The target is nerve myoglobin from Aphrodita.

Target sequence: MAGLSGADIAVIRSTWAKVQGSGSATDIGRSIFIKFFELDPAAQNEFPCKGESLAALKTNVLLGQHGAKFMEYITTAVNGLDDYAGKAHGPLTELGSRHKTRGTTPANFGKAGEALLAILASVVGGDFTPAAKDAWTKVYNTISSTMQAAL

Starting minibinder sequence: SESPYAGLSEEQKDNLHIHLYRLMNAAMIANDKEGFKDYFEQAKPLLSEFQAEFLQEIMEEFLAQQ

Structure prediction before any mutation:
Amino acid sequence: MAGLSGADIAVIRSTWAKVQGSGSATDIGRSIFIKFFELDPAAQNEFPCKGESLAALKTNVLLGQHGAKFMEYITTAVNGLDDYAGKAHGPLTELGSRHKTRGTTPANFGKAGEALLAILASVVGGDFTPAAKDAWTKVYNTISSTMQAAL
Amino acid sequence: SESPYAGLSEEQKDNLHIHLYRLMNAAMIANDKEGFKDYFEQAKPLLSEFQAEFLQEIMEEFLAQQ
């Protein structure tokens, strides 16, 4: 990963472990997507929670499953930060190519990134320092660029 | 049209899409594997390729659970 120090990788992995320990992948993933739909309401129409109020999303099972898959991709990227090309690039390129058939835009990826950072800040609390935020921004930008290149 | 829903207005298709998602959610909550499969098959003509690929994957995982 270009631009990531060993310290960046360490703080990403420690903060991600805190997120993963805070609840189930379905609950955490659902929270990220609820935040995303608050930032980008039109995006909800492409998900299995189409037509539902934001309040109803808290118990939407298909959204939880979609969120768990998102968590899986982030975890793959985090675990592969030392060998992104060998471990993460392929799976994320494939995911990006599937987004092409949805009509996903760069603005959608930007709002999804804002949602991820918001949930990290909320869950991690004081350990989500400016350094942690900067490191996560670099990682998300790399993930997003990988997926967008496949569009 | 190749869609069984070609005679529906866009609003009617949209409402059916939402309703079928709700039925799939309810089937999963009730652990109703056959119901989920039936609703997914009914939804397919309304789904984008991405939506169908996602739901196919979720269905396969759901059906494989004990």

All structures and binding effects described here are computed predictions, and none has been measured.

Problem: Trial 1 swaps the binder's Y to F at position 21 and M to I at position 28, both in helix 1. Y21 rests against target F47, P48 and K50, and M28 against target V61 and L62. How does the pair fare?

Solution: It is predicted to bind worse, so the starting design remains the parent sequence. F21 loses target F47 and I28 loses target L62. Either loss could contribute.

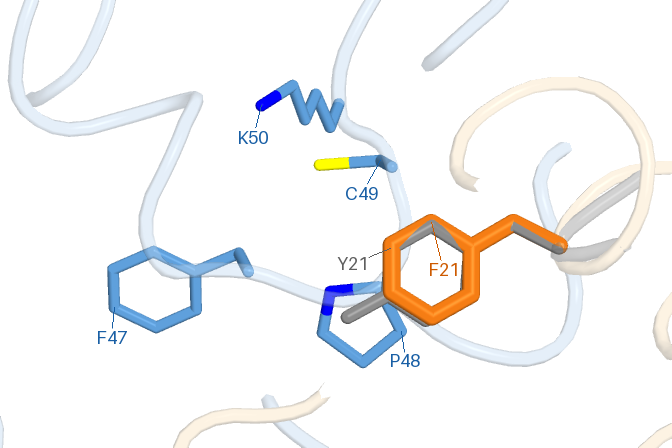
Y to F at position 21 near target F47, P48 and K50, with the old side chain gray, the new one orange and target residues blue. These views use one predicted model apiece and draw its polar contacts as dashes; a bond that most other predictions lack is treated as absent in the text.

Problem: In helix 3, binder F50 lies against target H66, R98 and R102, and F54 against target P48, Q65 and H66. What follows from swapping F to Y at positions 50 and 54?

Solution: Predicted affinity is lower, and both swaps are dropped. Y50 loses target H66, though its backbone hydrogen-bonds to T101. Y54 hydrogen-bonds to target H66 but loses Q65. The new bonds may not repay the lost packing.

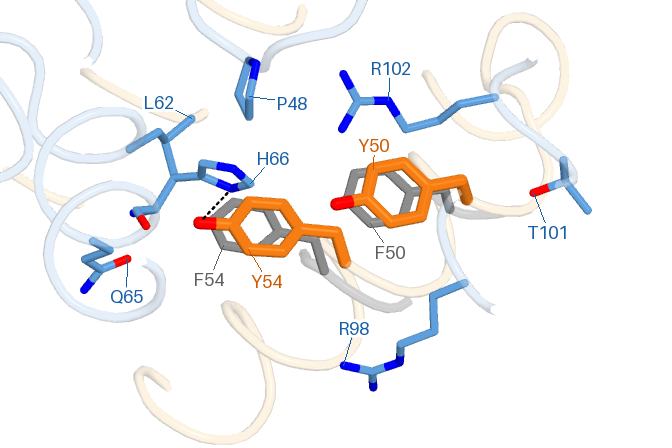
F to Y at positions 50 and 54, near target P48, H66, R98 and R102.

Problem: Binder Y21 touches target F47, P48 and K50. What does Y to F at position 21 do alone?

Solution: The design ranks lower and is set aside. F21 again loses target F47, and binder H17 slips off target K50. Only a hydroxyl is removed, suggesting that this polar group helps seat the ring against the target's loop.

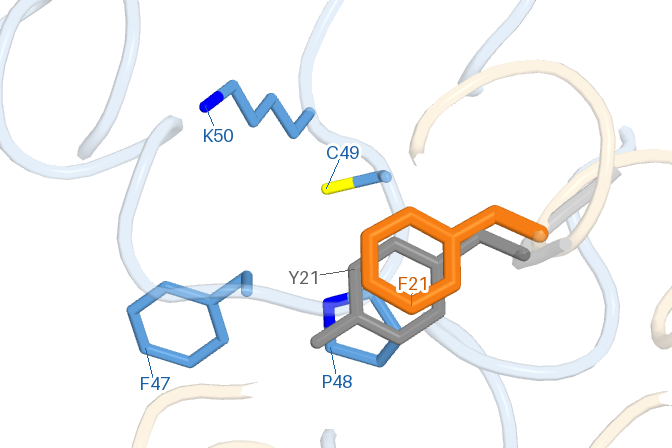
Y to F at position 21, near target F47, P48, C49 and K50.

Problem: Binder F50 contacts target H66, R98 and R102, while Q51 only grazes target N45 and E46. What about F to Y at position 50 with Q to L at position 51?

Solution: The ranking hardly moves, and the parent sequence stays. Y50 just brushes the target, whereas L51 settles against target E46, F47 and P48. The changes may offset each other.

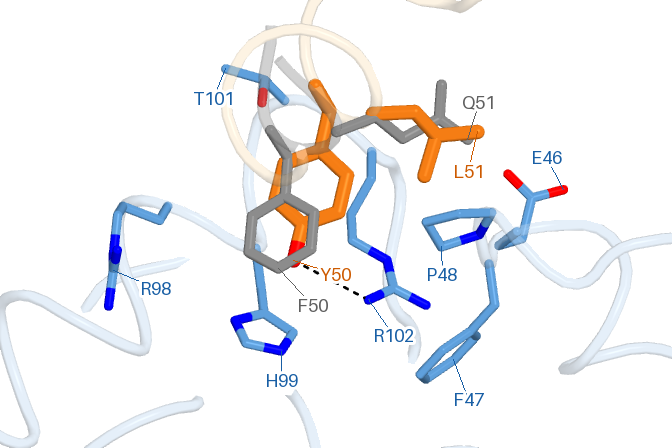
F to Y at position 50 and Q to L at position 51, near target E46, P48 and R102.

Problem: This trial swaps M to E at position 24 and F to L at position 54. Binder M24 skims target L62, and F54 meets target P48, Q65 and H66. What happens?

Solution: The design is predicted to bind far worse and is discarded. It cannot be placed reliably on the target, so no contacts explain the result. A charge beside hydrophobic target L62 may be costly, but neither swap is isolated.

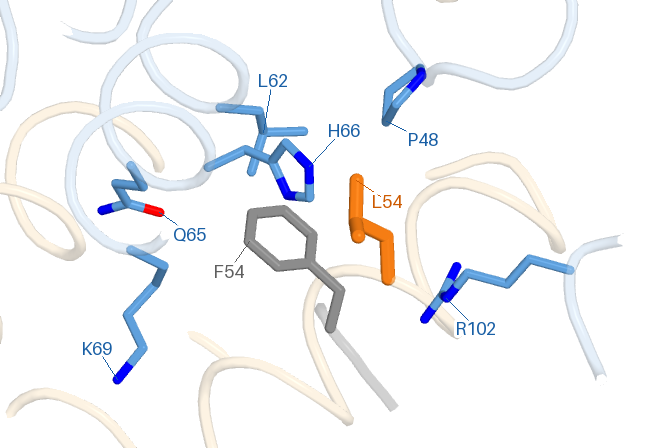
F to L at position 54, near target P48, Q65 and H66.

Problem: Binder N25 hydrogen-bonds to the backbone of target V61 and L62, and Y21 touches target F47, P48 and K50. How does N to E at position 25 fare with Y to F at position 21?

Solution: Predicted affinity is far lower, and the parent sequence stands. E25 bonds to target N60 and V61 but loses the L62 backbone bond, and F21 loses target F47. Binder E57 also gives up its salt bridge to target K69. Since F21 alone costs less, glutamate probably adds harm, perhaps by being too long.

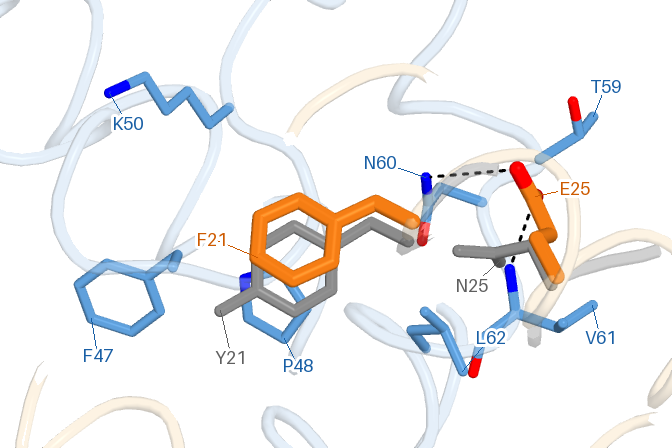
N to E at position 25 and Y to F at position 21, near target P48, N60, V61 and L62.

Problem: Binder Y21 lies on target F47, P48 and K50, and F36, in helix 2, on target L62. What comes of Y to I at position 21 with F to T at position 36?

Solution: This pair ranks lower and is not kept. I21 only grazes target P48 and L62, and T36 makes no lasting contact. The smaller side chains probably fall short of surfaces the rings cover.

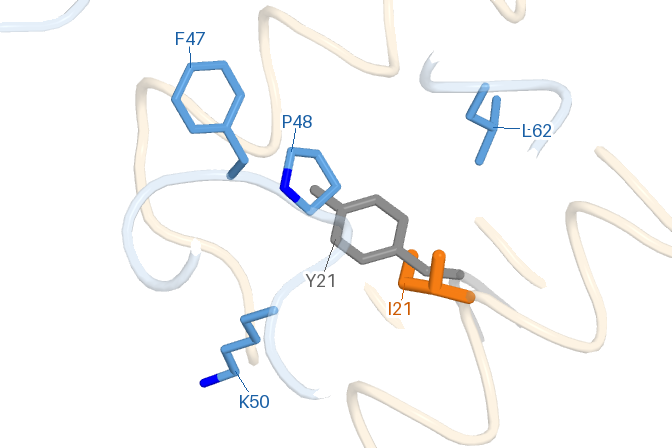
Y to I at position 21, near target F47, P48, K50 and L62.

Problem: Binder E53, in helix 3, lightly touches target R98. Does E to D at position 53 matter?

Solution: Predicted affinity is about the same, so the parent sequence stays. D53 keeps the charge and the faint contact, which probably contributes little.

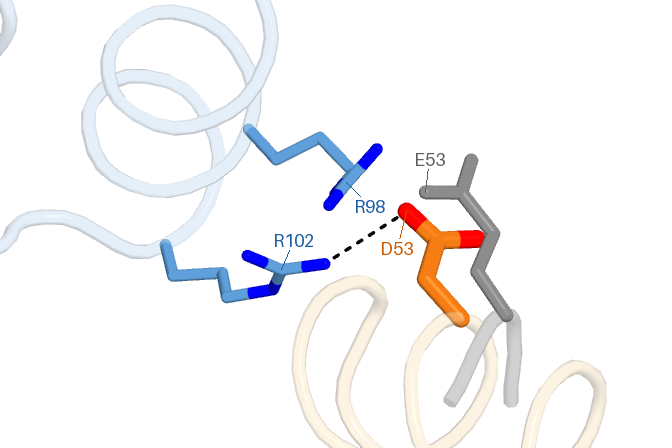
E to D at position 53, near target R98 and R102.

Problem: Binder F50 sits against target H66, R98 and R102. What is the effect of F to L at position 50?

Solution: The design ranks about level and is not adopted. L50 retains only target R102, suggesting that the ring's other contacts are dispensable.

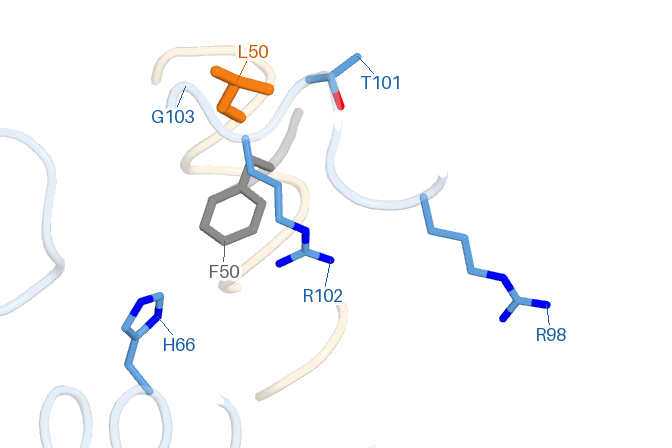
F to L at position 50, near target H66, R98 and R102.

Problem: Binder D14, in helix 1, forms a salt bridge with target K50. How does D to F at position 14 fare?

Solution: It is predicted to bind better and becomes the parent sequence. F14 lies against target K50 and G51. Binder H17 gains a hydrogen bond to the target's P48 backbone, and Y21 shifts toward target C49 and E52. Removing aspartate may let the helix settle differently, which could matter more than the ring itself.

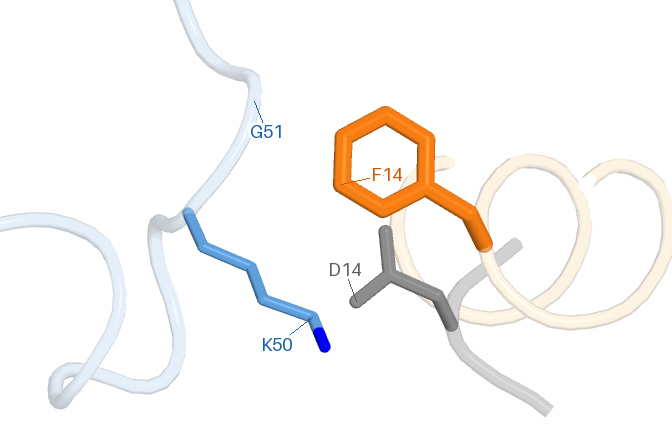
D to F at position 14, near target K50 and G51.

Problem: Binder F14 now covers target K50 and G51. What does F to K at position 14 do?

Solution: Predicted affinity barely changes, and F14 stays. K14 has no stable target contact, which supports the idea that the earlier gain comes largely from losing aspartate.

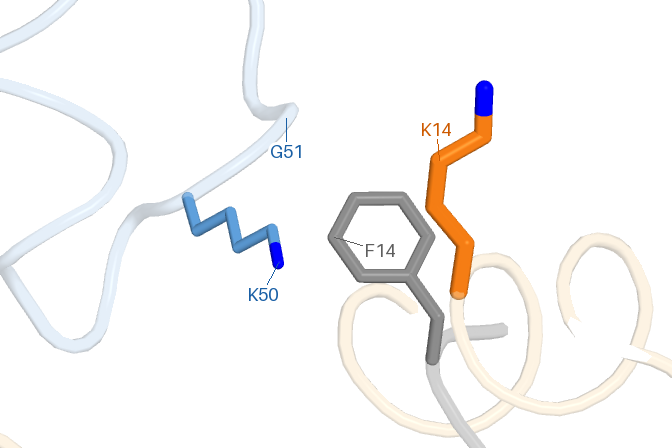
F to K at position 14, near target K50 and G51.

Problem: Binder Y21 now touches target P48, C49, E52, N60 and L62. It hydrogen-bonds to target N60, as does N25, which also bonds to the V61 and L62 backbone. What about Y to W at position 21 with N to D at position 25?

Solution: The pair ranks about the same and is not carried forward. W21 covers the same residues without the hydrogen bond, and D25 preserves its bonds to all three partners. Aspartate matches asparagine's length, so reach may matter more here than charge.

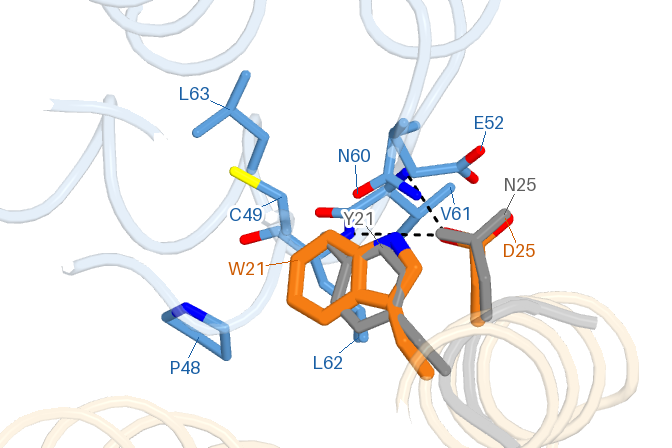
Y to W at position 21 and N to D at position 25, near target P48, N60, V61 and L62.

Problem: Binder H17 bonds to the target's P48 backbone and touches K50, while F50 now meets target E46 and R102. What follows from H to Y at position 17 with F to Q at position 50?

Solution: Binding is predicted to be similar, leaving the parent sequence unchanged. Y17 preserves the backbone bond. Q50 keeps target R102 and bonds to the backbone of target E46 and G103, so polar contacts may substitute for the ring.

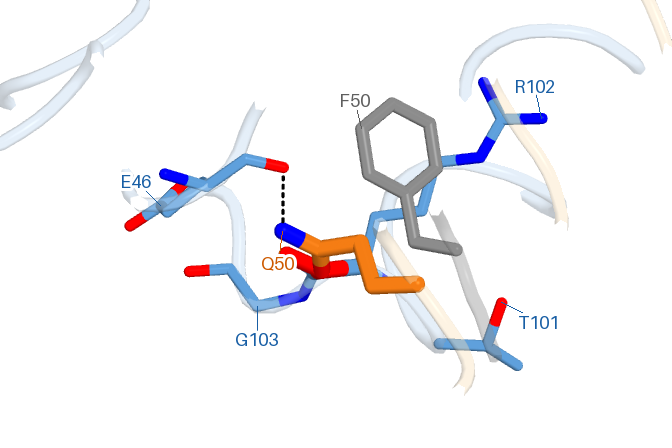
F to Q at position 50, near target E46, R102 and G103.

Problem: This trial swaps F to Y at position 36 and F to I at position 50. Binder F36 touches target L62, and F50 touches target E46 and R102. What results?

Solution: The ranking holds roughly steady, and neither swap is kept. Y36 still meets target L62 and I50 still meets target R102, which apparently suffices.

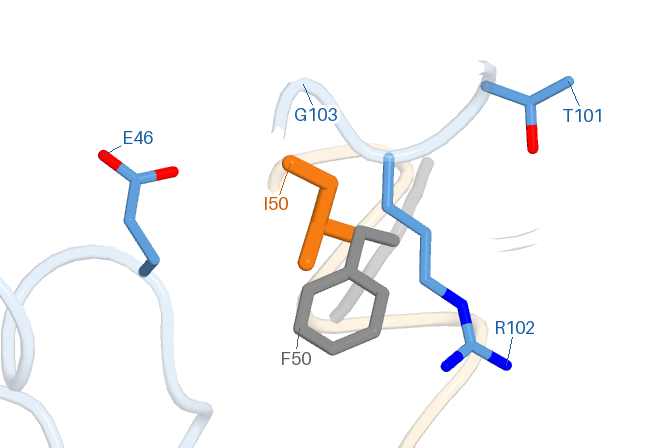
F to I at position 50, near target E46 and R102.

Problem: Binder M28 rests on target V61 and L62, and F54 on target F47, P48 and H66. How does M to Y at position 28 fare with F to T at position 54?

Solution: Predicted affinity is higher, and both swaps enter the parent sequence. Y28 keeps target V61 and L62 and reaches Q65, adding a hydrogen bond. T54 retains target P48 and H66 but loses F47. Tyrosine's ring and hydroxyl plausibly suit this partly hydrophobic, partly polar patch, though neither swap can be credited alone.

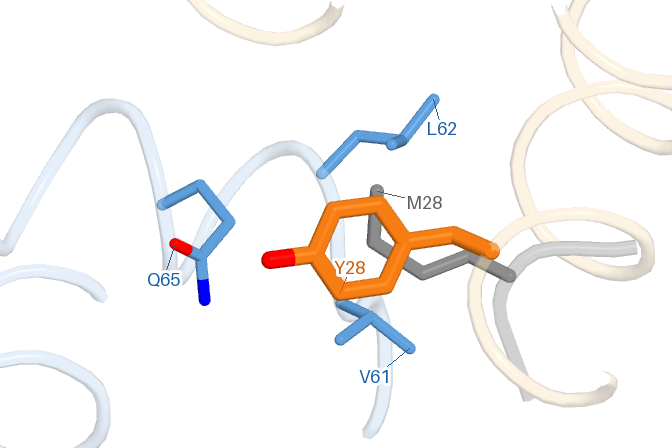
M to Y at position 28, near target V61, L62 and Q65.

Problem: Binder H17 bonds to the target's P48 backbone and leans on K50. What does H to M at position 17 do?

Solution: The design is predicted to bind worse, so H17 stays. M17 scarcely reaches either residue. Unlike histidine or tyrosine, its side chain cannot donate a hydrogen bond, which likely explains the drop.

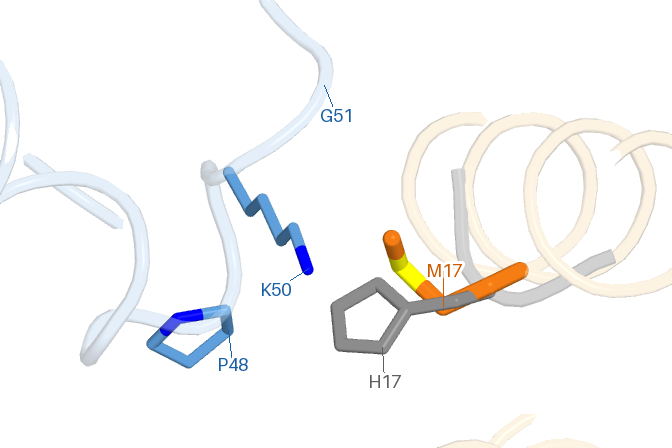
H to M at position 17, near target P48, K50 and G51.

The best design carries D to F at position 14, M to Y at position 28 and F to T at position 54. It is predicted to bind far better than the start, with a confidently modelled interface.

Final sequence: SESPYAGLSEEQKFNLHIHLYRLMNAAYIANDKEGFKDYFEQAKPLLSEFQAETLQEIMEEFLAQQ

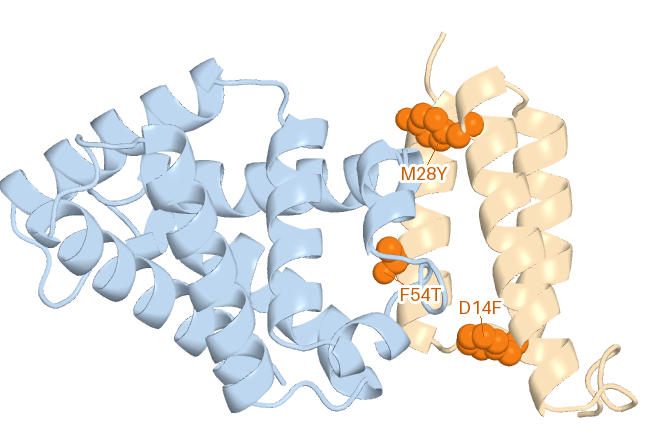
The final complex, with the target pale blue, the binder pale orange and side chains that differ from the start as orange spheres.

The predictions favor a binder whose helix 1 follows the target from P48 to E52 and from N60 to Q65. That means F or K rather than D at binder position 14, a hydrogen-bonding ring at 17, Y or possibly W at 21, and a short polar N or D at 25. They also favor Y28 together with T54, and a ring at 36 against target L62.

Binder position 50 tolerates varied side chains near target R102, and 53 accepts either acid. The modelled salt bridges from binder R22 to target E52, and from binder E57 and E61 to target K69, persist, though those positions are never swapped.

The predictions disfavor M17, F21 and probably E25 in the binder, along with the pairs I21 with T36, Y50 with Y54, and especially E24 with L54.